A single tryptophan marks the binding site described here, set in a helical region of the target that is rich in arginine. The target is a plasmid stabilization protein from Burkholderiaceae, and the binder is a small helical protein of 78 residues. Contacts and outcomes alike come from a structure prediction model, not from measurement, and real binding may differ.

Target: MKSVILGPAKSDLQDLRRYIINKFGNKTWLETRSKIQQSIKQVEDFPLKGSNPPELIDFQPTKYYQVISGMNRIIYQIANDTIYIHIISDTRRDLKAILAKRLLRT
Starting design: MDEIFERAEEYAARLESEELSPREARRAYREMKRIVRAYLRENGLDEDDEEAIDQVMVPVYFALLDKVPNPEDDDDDQ

Modelled complex:
Amino acid sequence: MKSVILGPAKSDLQDLRRYIINKFGNKTWLETRSKIQQSIKQVEDFPLKGSNPPELIDFQPTKYYQVISGMNRIIYQIANDTIYIHIISDTRRDLKAILAKRLLRT
Amino acid sequence: MDEIFERAEEYAARLESEELSPREARRAYREMKRIVRAYLRENGLDEDDEEAIDQVMVPVYFALLDKVPNPEDDDDDQ
Repeated sequence: MKSVILGPAKSDLQDLRRYIINKFGNKTWLETRSKIQQSIKQVEDFPLKGSNPPELIDFQPTKYYQVISGMNRIIYQIANDTIYIHIISDTRRDLKAILAKRLLRT
Repeated sequence: MDEIFERAEEYAARLESEELSPREARRAYREMKRIVRAYLRENGLDEDDEEAIDQVMVPVYFALLDKVPNPEDDDDDQ
């Protein structure tokens, strides 16, 4: 199965890159990027192994999945034999807060 | 489609090892997109299927992410 990285998730990657480079340096960012990319490949191979994020259980008619990638998590949906990557964020960040912010931006 | 996905991965690997300016990185992204569109057209597929193009471009996006903030953003080239 193949994936698409949605616009909001691309923005997440840019925000994460800036944060990690500033706090930990470029080497740490390159390792993080590699882990995220590898996690996406694993999701493409095994799309249903992700867990449901508890914050979103009642939020949508379509089921969301998450996988952990180091200190980060990747939130995705599956439709039409395609994986849609919605969120890439530090696991300590509040998913409800992230999603509320995106709804205000629409 | 396996052929164009393999080409995109090979292209991404070459780009990752190169020193590219932000302008060069955005140009490389657009060039691979043109190749993907041409491949779709030549194989009787919809060359305007942006989702299929985006699927092929994932490894190229990751390769260029560190060279320019938004490699897929055509507006940065203008």

The tryptophan is W29 of the target. Around it lie the basic residues K10, R17, R18 and R33, the greasy residues L13, L30, I36 and I40, and strands bearing K2, V4, I5, T82 and Y84. The binder meets this surface mostly through its third helix, residues 51 to 66, helped by F5 and E16 on its first helix and by the loop after helix 3. Each mutant below is compared with the working design, the best so far.

**E16P with Q55H**

Relative to the working design, E16P with Q55H is predicted to make the interaction with the target weaker. On helix 1, binder E16 forms a salt bridge with target R33; P16 makes no steady contact, probably because proline has no charge to offer. On helix 3, Q55 packs against K2 and hydrogen-bonds to T82, whereas H55 keeps K2 but bonds to the backbone of S3. Neither substitution is carried forward.

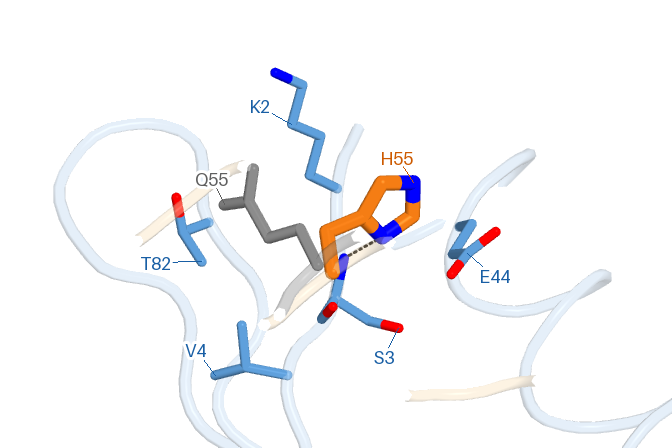
Q55H, with the old side chain in gray, the new one in orange and target residues K2, S3, V4 and T82 in blue. Here and below, any dashes link polar atoms that lie close in one sampled model; the discussion ignores those that don't recur across predictions.

**E16K, V58P and A63R**

As far as binding the target goes, E16K, V58P and A63R together are predicted to be strongly detrimental. K16 puts a positive charge where E16 had paired with R33, and R63 adds another close to the same arginine, so repulsion is a likely contributor. V58, mid-helix, had packed on I5; proline generally disrupts helices. The model finds no clear pose, so no new contacts can be read, and the working design stands.

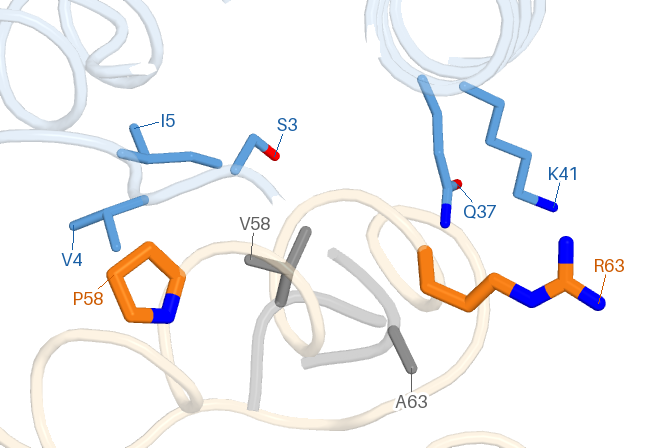
V58P and A63R laid onto the earlier design's pose, near target residues V4, I5 and Q37.

**E51S, D66P and N70S**

Owing to E51S, D66P and N70S, the complex is predicted to weaken. D66, near the end of helix 3, had salt bridges to R17 and R33 and a hydrogen bond to W29. P66 only packs against L30 and R33, a loss that fits its lack of charge. S51 hardly meets Y84, to which E51 had bonded, while S70 in the loop gains a hydrogen bond to Q14. The three changes are dropped together.

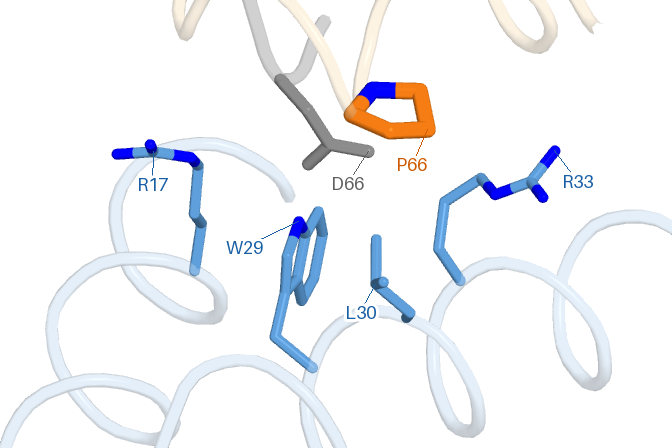
D66P beside target residues R17, W29, L30 and R33.

**D54W, L65T and N70Q**

Record — substitution set D54W, L65T, N70Q; predicted standing against the working design: underperforms it by a wide margin. L65 had lain against W29 and R33, and threonine is smaller and more polar, which may suit that surface less. D54 had packed on V4, and N70 had no steady partner. With no clear pose for the mutant, the blame cannot be divided, and the set is discarded.

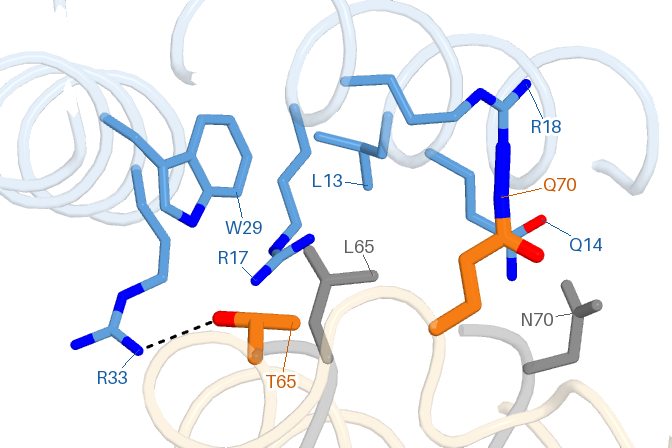
L65T and N70Q near target residues L13, Q14, R17, W29 and R33.

**Y61W, L65I and D66G**

Relative to the working design, Y61W, L65I and D66G are predicted to make the interaction with the target weaker. W61 keeps all the tyrosine's neighbours, I5, K10 and L13, and I65 still covers W29 and R33. The clear loss is at 66, where glycine has no side chain to replace the aspartate's bonds to R17, R33 and W29. That is the likeliest cause, though the trio was never separated. The working design is unchanged.

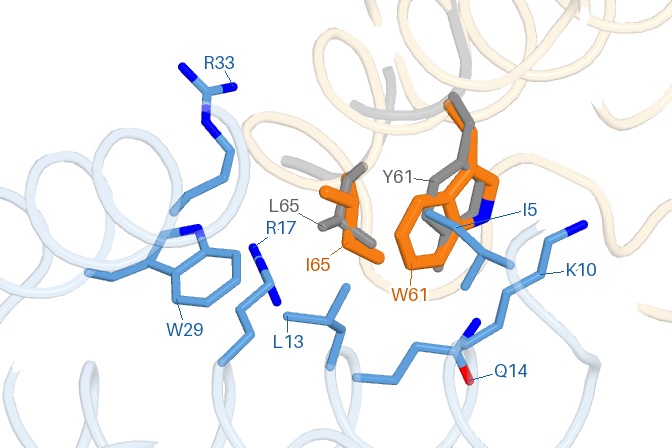
L65I and Y61W among target residues I5, K10, L13, R17, W29 and R33.

**E16M, L65A and P69Q**

As far as binding the target goes, E16M, L65A and P69Q together are predicted to be strongly detrimental. Methionine cannot form the salt bridge E16 made with R33, and alanine offers far less surface than the leucine that covered W29. P69, in the loop, had held Q14 through its backbone. The model gives no dependable pose, so the old contacts show only what was at stake. None of the three is kept.

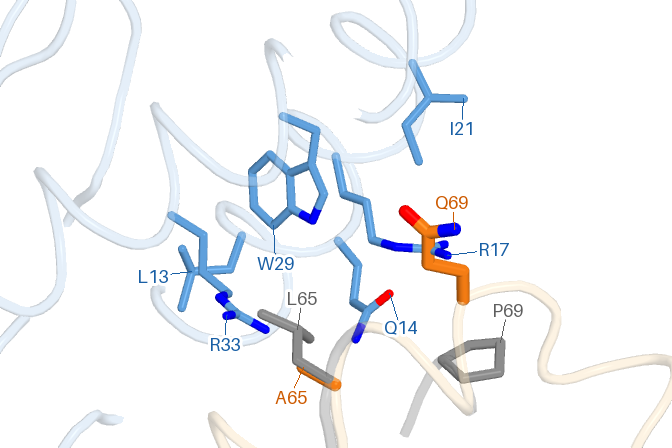
L65A and P69Q laid onto the earlier design's pose, near target residues L13, Q14, R17 and W29.

**E16D with E51D**

Owing to E16D with E51D, the complex is predicted to strengthen. Both substitutions shorten an acid without removing its charge. D16 still bridges to R33, and D51 still packs on and hydrogen-bonds to Y84; Y61 loses its packing on I5. The listed contacts therefore don't explain the gain, nor say which aspartate matters more. Both are carried forward.

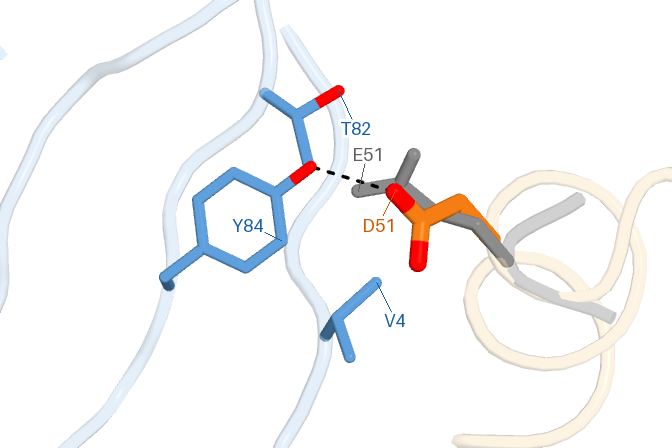
E51D facing target residues V4, T82 and Y84.

**E18A, D54L and Y61W**

Record — substitution set E18A, D54L, Y61W; predicted standing against the working design: underperforms it by a wide margin. E18, between helices, had no steady contact to lose. D54 had packed on V4 and Y61 on K10, and both replacements are greasier. The model reaches no clear pose, so the cause stays open, and all three are set aside.

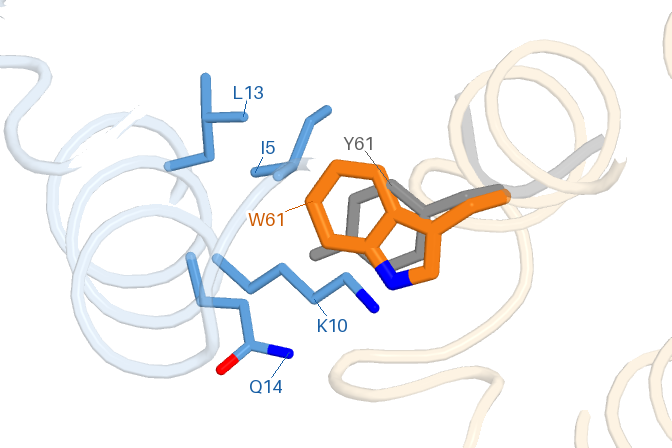
Y61W near target residues I5, K10, L13 and Q14.

**D51M with D66L**

Relative to the working design, D51M with D66L is predicted to make the interaction with the target much weaker. M51 packs on V4, L6 and Y84 but loses the hydrogen bond to Y84. L66 packs on L30 and R33, giving up salt bridges to R17 and R33 and the bond to W29. New contacts from D54 to K10 and from Q55 to K2 and V4 don't make up for this. Greasy side chains probably waste the charge and polarity offered here. Both aspartates stay.

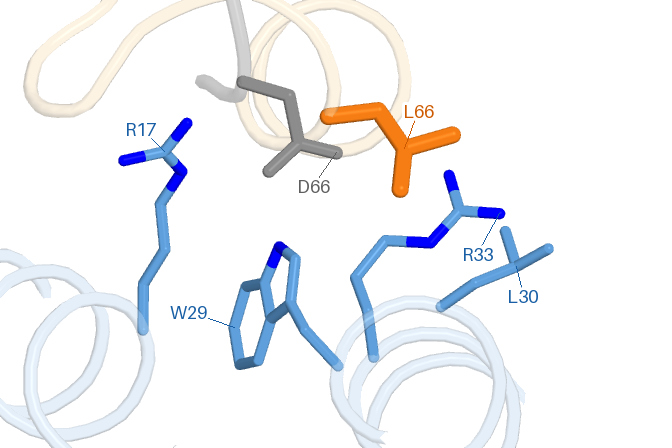
D66L beside target residues R17, W29, L30 and R33.

**Q55N, F62W and P69D**

As far as binding the target goes, Q55N, F62W and P69D together are predicted to be strongly detrimental. F62 sits at the centre of helix 3's contact face, packed among I5, L13, R33, I36, Q37 and I40, with its backbone bonded to R33. W62 loses I40 and that backbone bond, perhaps because it is too bulky. N55 exchanges T82 for the backbone of S3. D69 gains a salt bridge with R18, but D16 loses its own with R33. The set is rejected.

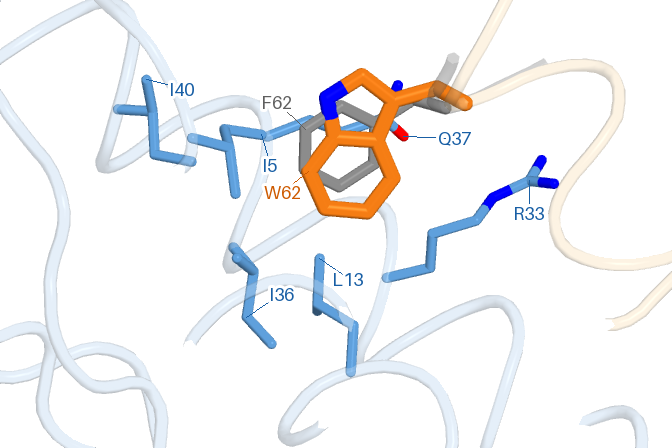
F62W among target residues I5, L13, R33, I36, Q37 and I40.

**F62H with L65F**

Owing to F62H with L65F, the complex is predicted to weaken greatly. Histidine is more polar than the phenylalanine it replaces, a plausible mismatch for a pocket lined by I5, L13, I36 and I40. L65 had packed on W29, and F65 is larger. No clear pose emerges, so the two effects can't be told apart. F62 and L65 remain.

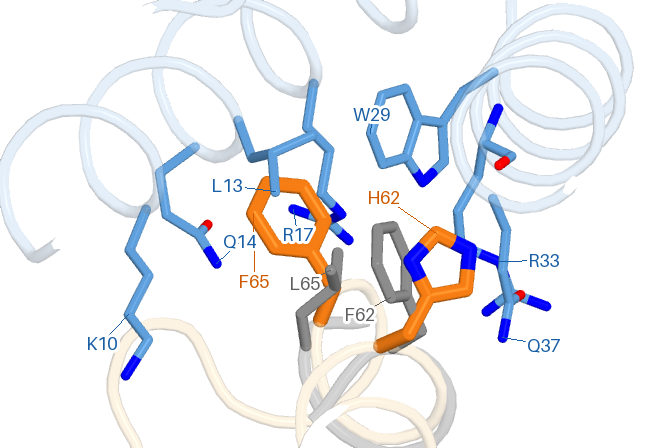
F62H and L65F laid onto the earlier design's pose, near target residues L13, R17, W29, R33 and Q37.

**V58I, L65F and D66Y**

Record — substitution set V58I, L65F, D66Y; predicted standing against the working design: underperforms it by a wide margin. Tyrosine lacks the negative charge with which D66 holds R17 and R33, a likely part of the loss. V58 had packed on I5 and L65 on W29, and both receive larger side chains. The pose is again unclear, and the working design is kept.

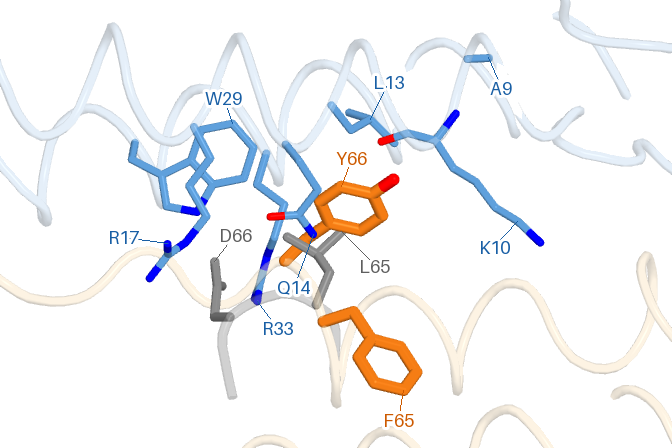
D66Y and L65F laid onto the earlier design's pose, near target residues L13, R17, W29 and R33.

**V58T, Y61W and L65M**

Relative to the working design, V58T, Y61W and L65M are predicted to make the interaction with the target stronger. M65 reaches L13, Q14 and R17 as well as W29, and its backbone bonds to Q14; a long, flexible, uncharged chain seems to suit this surface. W61 keeps K10 and adds L13. T58 makes only slight contact with S3 and I5, less than V58 did. The three gains and losses are not separated, and all three substitutions are carried forward.

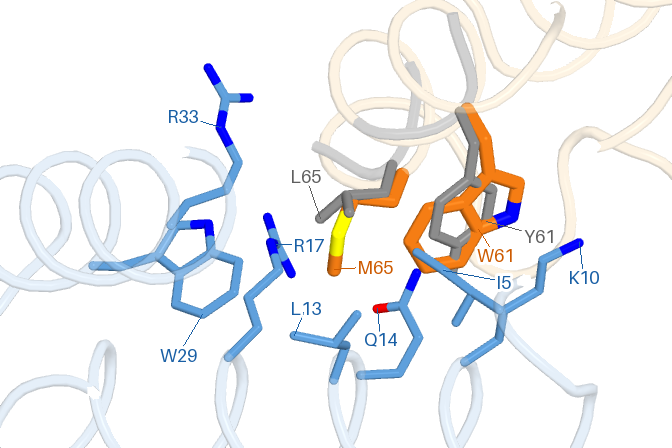
L65M and Y61W among target residues K10, L13, Q14, R17 and W29.

**D16E with Q55K**

As far as binding the target goes, D16E with Q55K is predicted to be neutral. E16 has the same charge as D16 and bridges to R33 just as before. K55 keeps K2 and its hydrogen bond to T82 and adds packing on V4 and T82, while the backbone of D66 picks up R17. These additions bring no expected advantage, so D16 and Q55 stay.

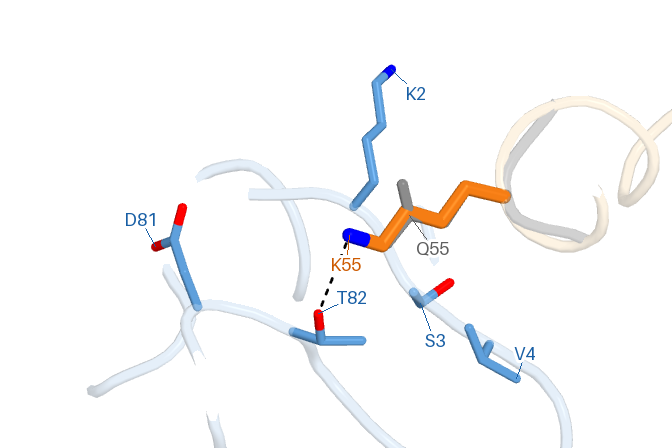
Q55K near target residues K2, S3, V4 and T82.

**D16G, A63E and M65F**

Owing to D16G, A63E and M65F, the complex is predicted to weaken greatly. G16 touches nothing steadily, but E63 makes a salt bridge to the same R33, so the charge pairing is moved, not lost. F65 keeps L13, Q14 and W29 yet loses R17 and the backbone bond to Q14, perhaps because its ring is more rigid than methionine's chain. Packing of D51 on Y84 disappears too. Nothing is carried forward.

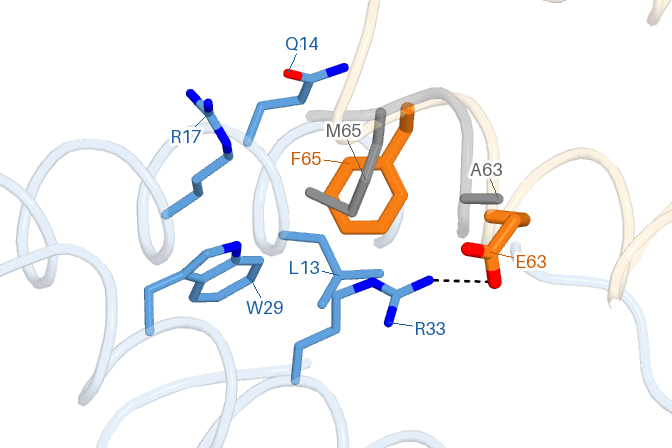
M65F and A63E near target residues L13, Q14, R17, W29 and R33.

**D54L, V68S and P69E**

Record — substitution set D54L, V68S, P69E; predicted standing against the working design: outperforms it. In the loop, E69 keeps the backbone bond to Q14 and adds a salt bridge with R18, as its negative charge would allow. The backbone of S68 also bonds to Q14, which V68 scarcely met. L54 packs on V4 as D54 did. E72 regains packing on K10. D54L appeared earlier in a losing set, so its own worth is uncertain, but all three substitutions now join the working design.

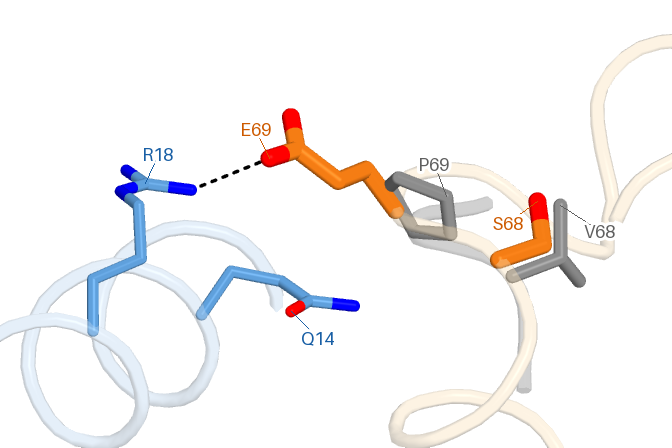
P69E and V68S facing target residues Q14 and R18.

**D16A, F62L and M65R**

Relative to the working design, D16A, F62L and M65R are predicted to make the interaction with the target much weaker. Alanine cannot pair with R33, leucine lacks the aromatic ring of F62, and R65 brings positive charge near R17, where repulsion is likely. Three important positions change at once and no clear pose results, so their shares are unknown. All three revert.

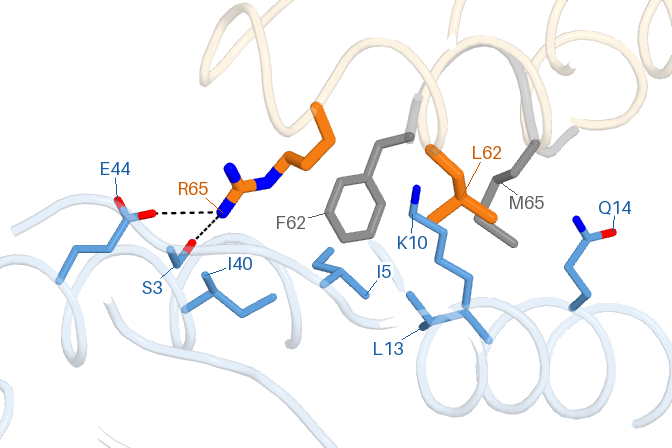
F62L and M65R near target residues I5, K10, L13, Q14 and I40.

**F5L, L54V and E69D**

As far as binding the target goes, F5L, L54V and E69D together are predicted to be detrimental. D69 retains both the backbone bond to Q14 and the salt bridge with R18, and V54 still packs on V4. L5 makes only faint contact with K2, against which F5 had packed; the smaller, non-aromatic side chain may account for that. The contacts explain little else. F5, L54 and E69 are retained.

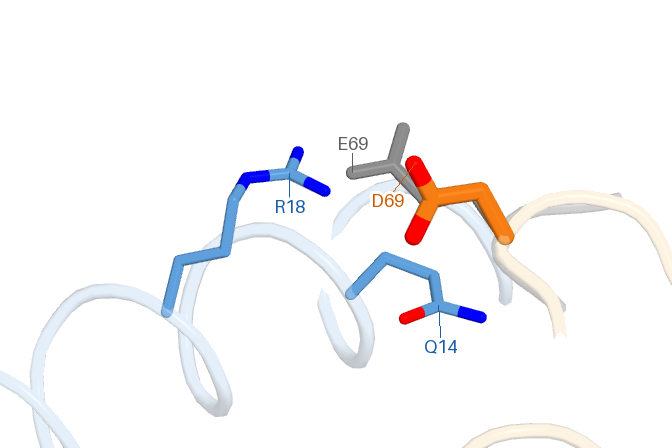
E69D facing target residues Q14 and R18.

**D16Y, A63V and S68A**

Owing to D16Y, A63V and S68A, the complex is predicted to weaken greatly. Y16 packs on R33 but, being uncharged, cannot restore the salt bridge. A68 loses the backbone bond to Q14, and those from M65 and E69 vanish as well, so the hold on Q14 is gone. V63 makes no steady contact. The working design stays as it was.

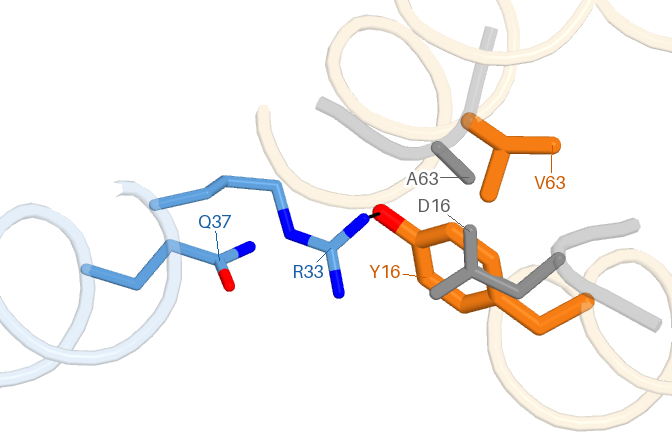
D16Y and A63V near target residues R33 and Q37.

**The final design**

The best design overall is the one that took up D54L, V68S and P69E, on top of E16D, E51D, V58T, Y61W and L65M. It is predicted to be far better than the starting design, with a confidently modelled interface.

Final design: MDEIFERAEEYAARLDSEELSPREARRAYREMKRIVRAYLRENGLDEDDEDAILQVMTPVWFALMDKSENPEDDDDDQ

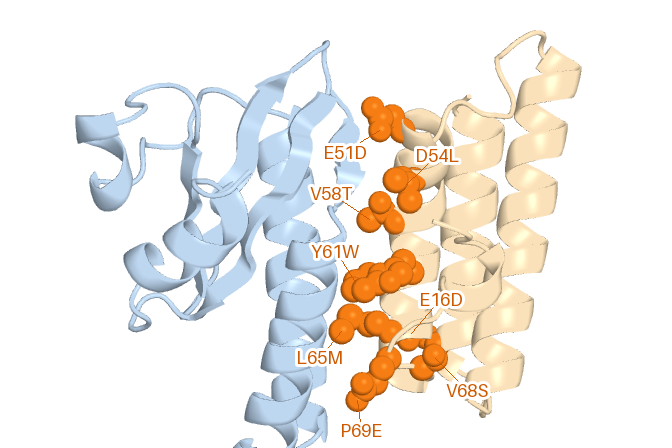
The whole final complex, target in pale blue and binder in pale orange, with side chains that differ from the start as orange spheres.

**What this target wants from a binder**

The predictions favor negative charge set against the target's arginines. Position 16 wants an acid for R33: aspartate and glutamate both serve, while every uncharged or positive replacement sat in a losing set. Position 66 wants aspartate, which reaches R17, R33 and W29 at once; proline, glycine, leucine and tyrosine all came with losses. Position 69 favors glutamate, for R18, and position 51 an acid that can bond to Y84.

Between these charges the surface wants well-fitted greasy side chains. Position 62 favors phenylalanine, with tryptophan, histidine and leucine all in strongly losing sets. Position 65 favors methionine over L13, Q14, R17 and W29; small, branched, aromatic or positively charged replacements fared worse in company. Tryptophan at 61 and leucine at 54 belong to the final design, but each also appeared in losing sets, so their value seems to depend on what surrounds them. Phenylalanine at 5 and glutamine at 55 help cover K2, and lysine at 55 looks tolerable.

What to avoid is positive charge near R17 and R33, proline within helix 3, and loop changes that cost the backbone bonds to Q14. Since substitutions always came in groups, each of these lessons is a leaning of the predictions, not an isolated effect.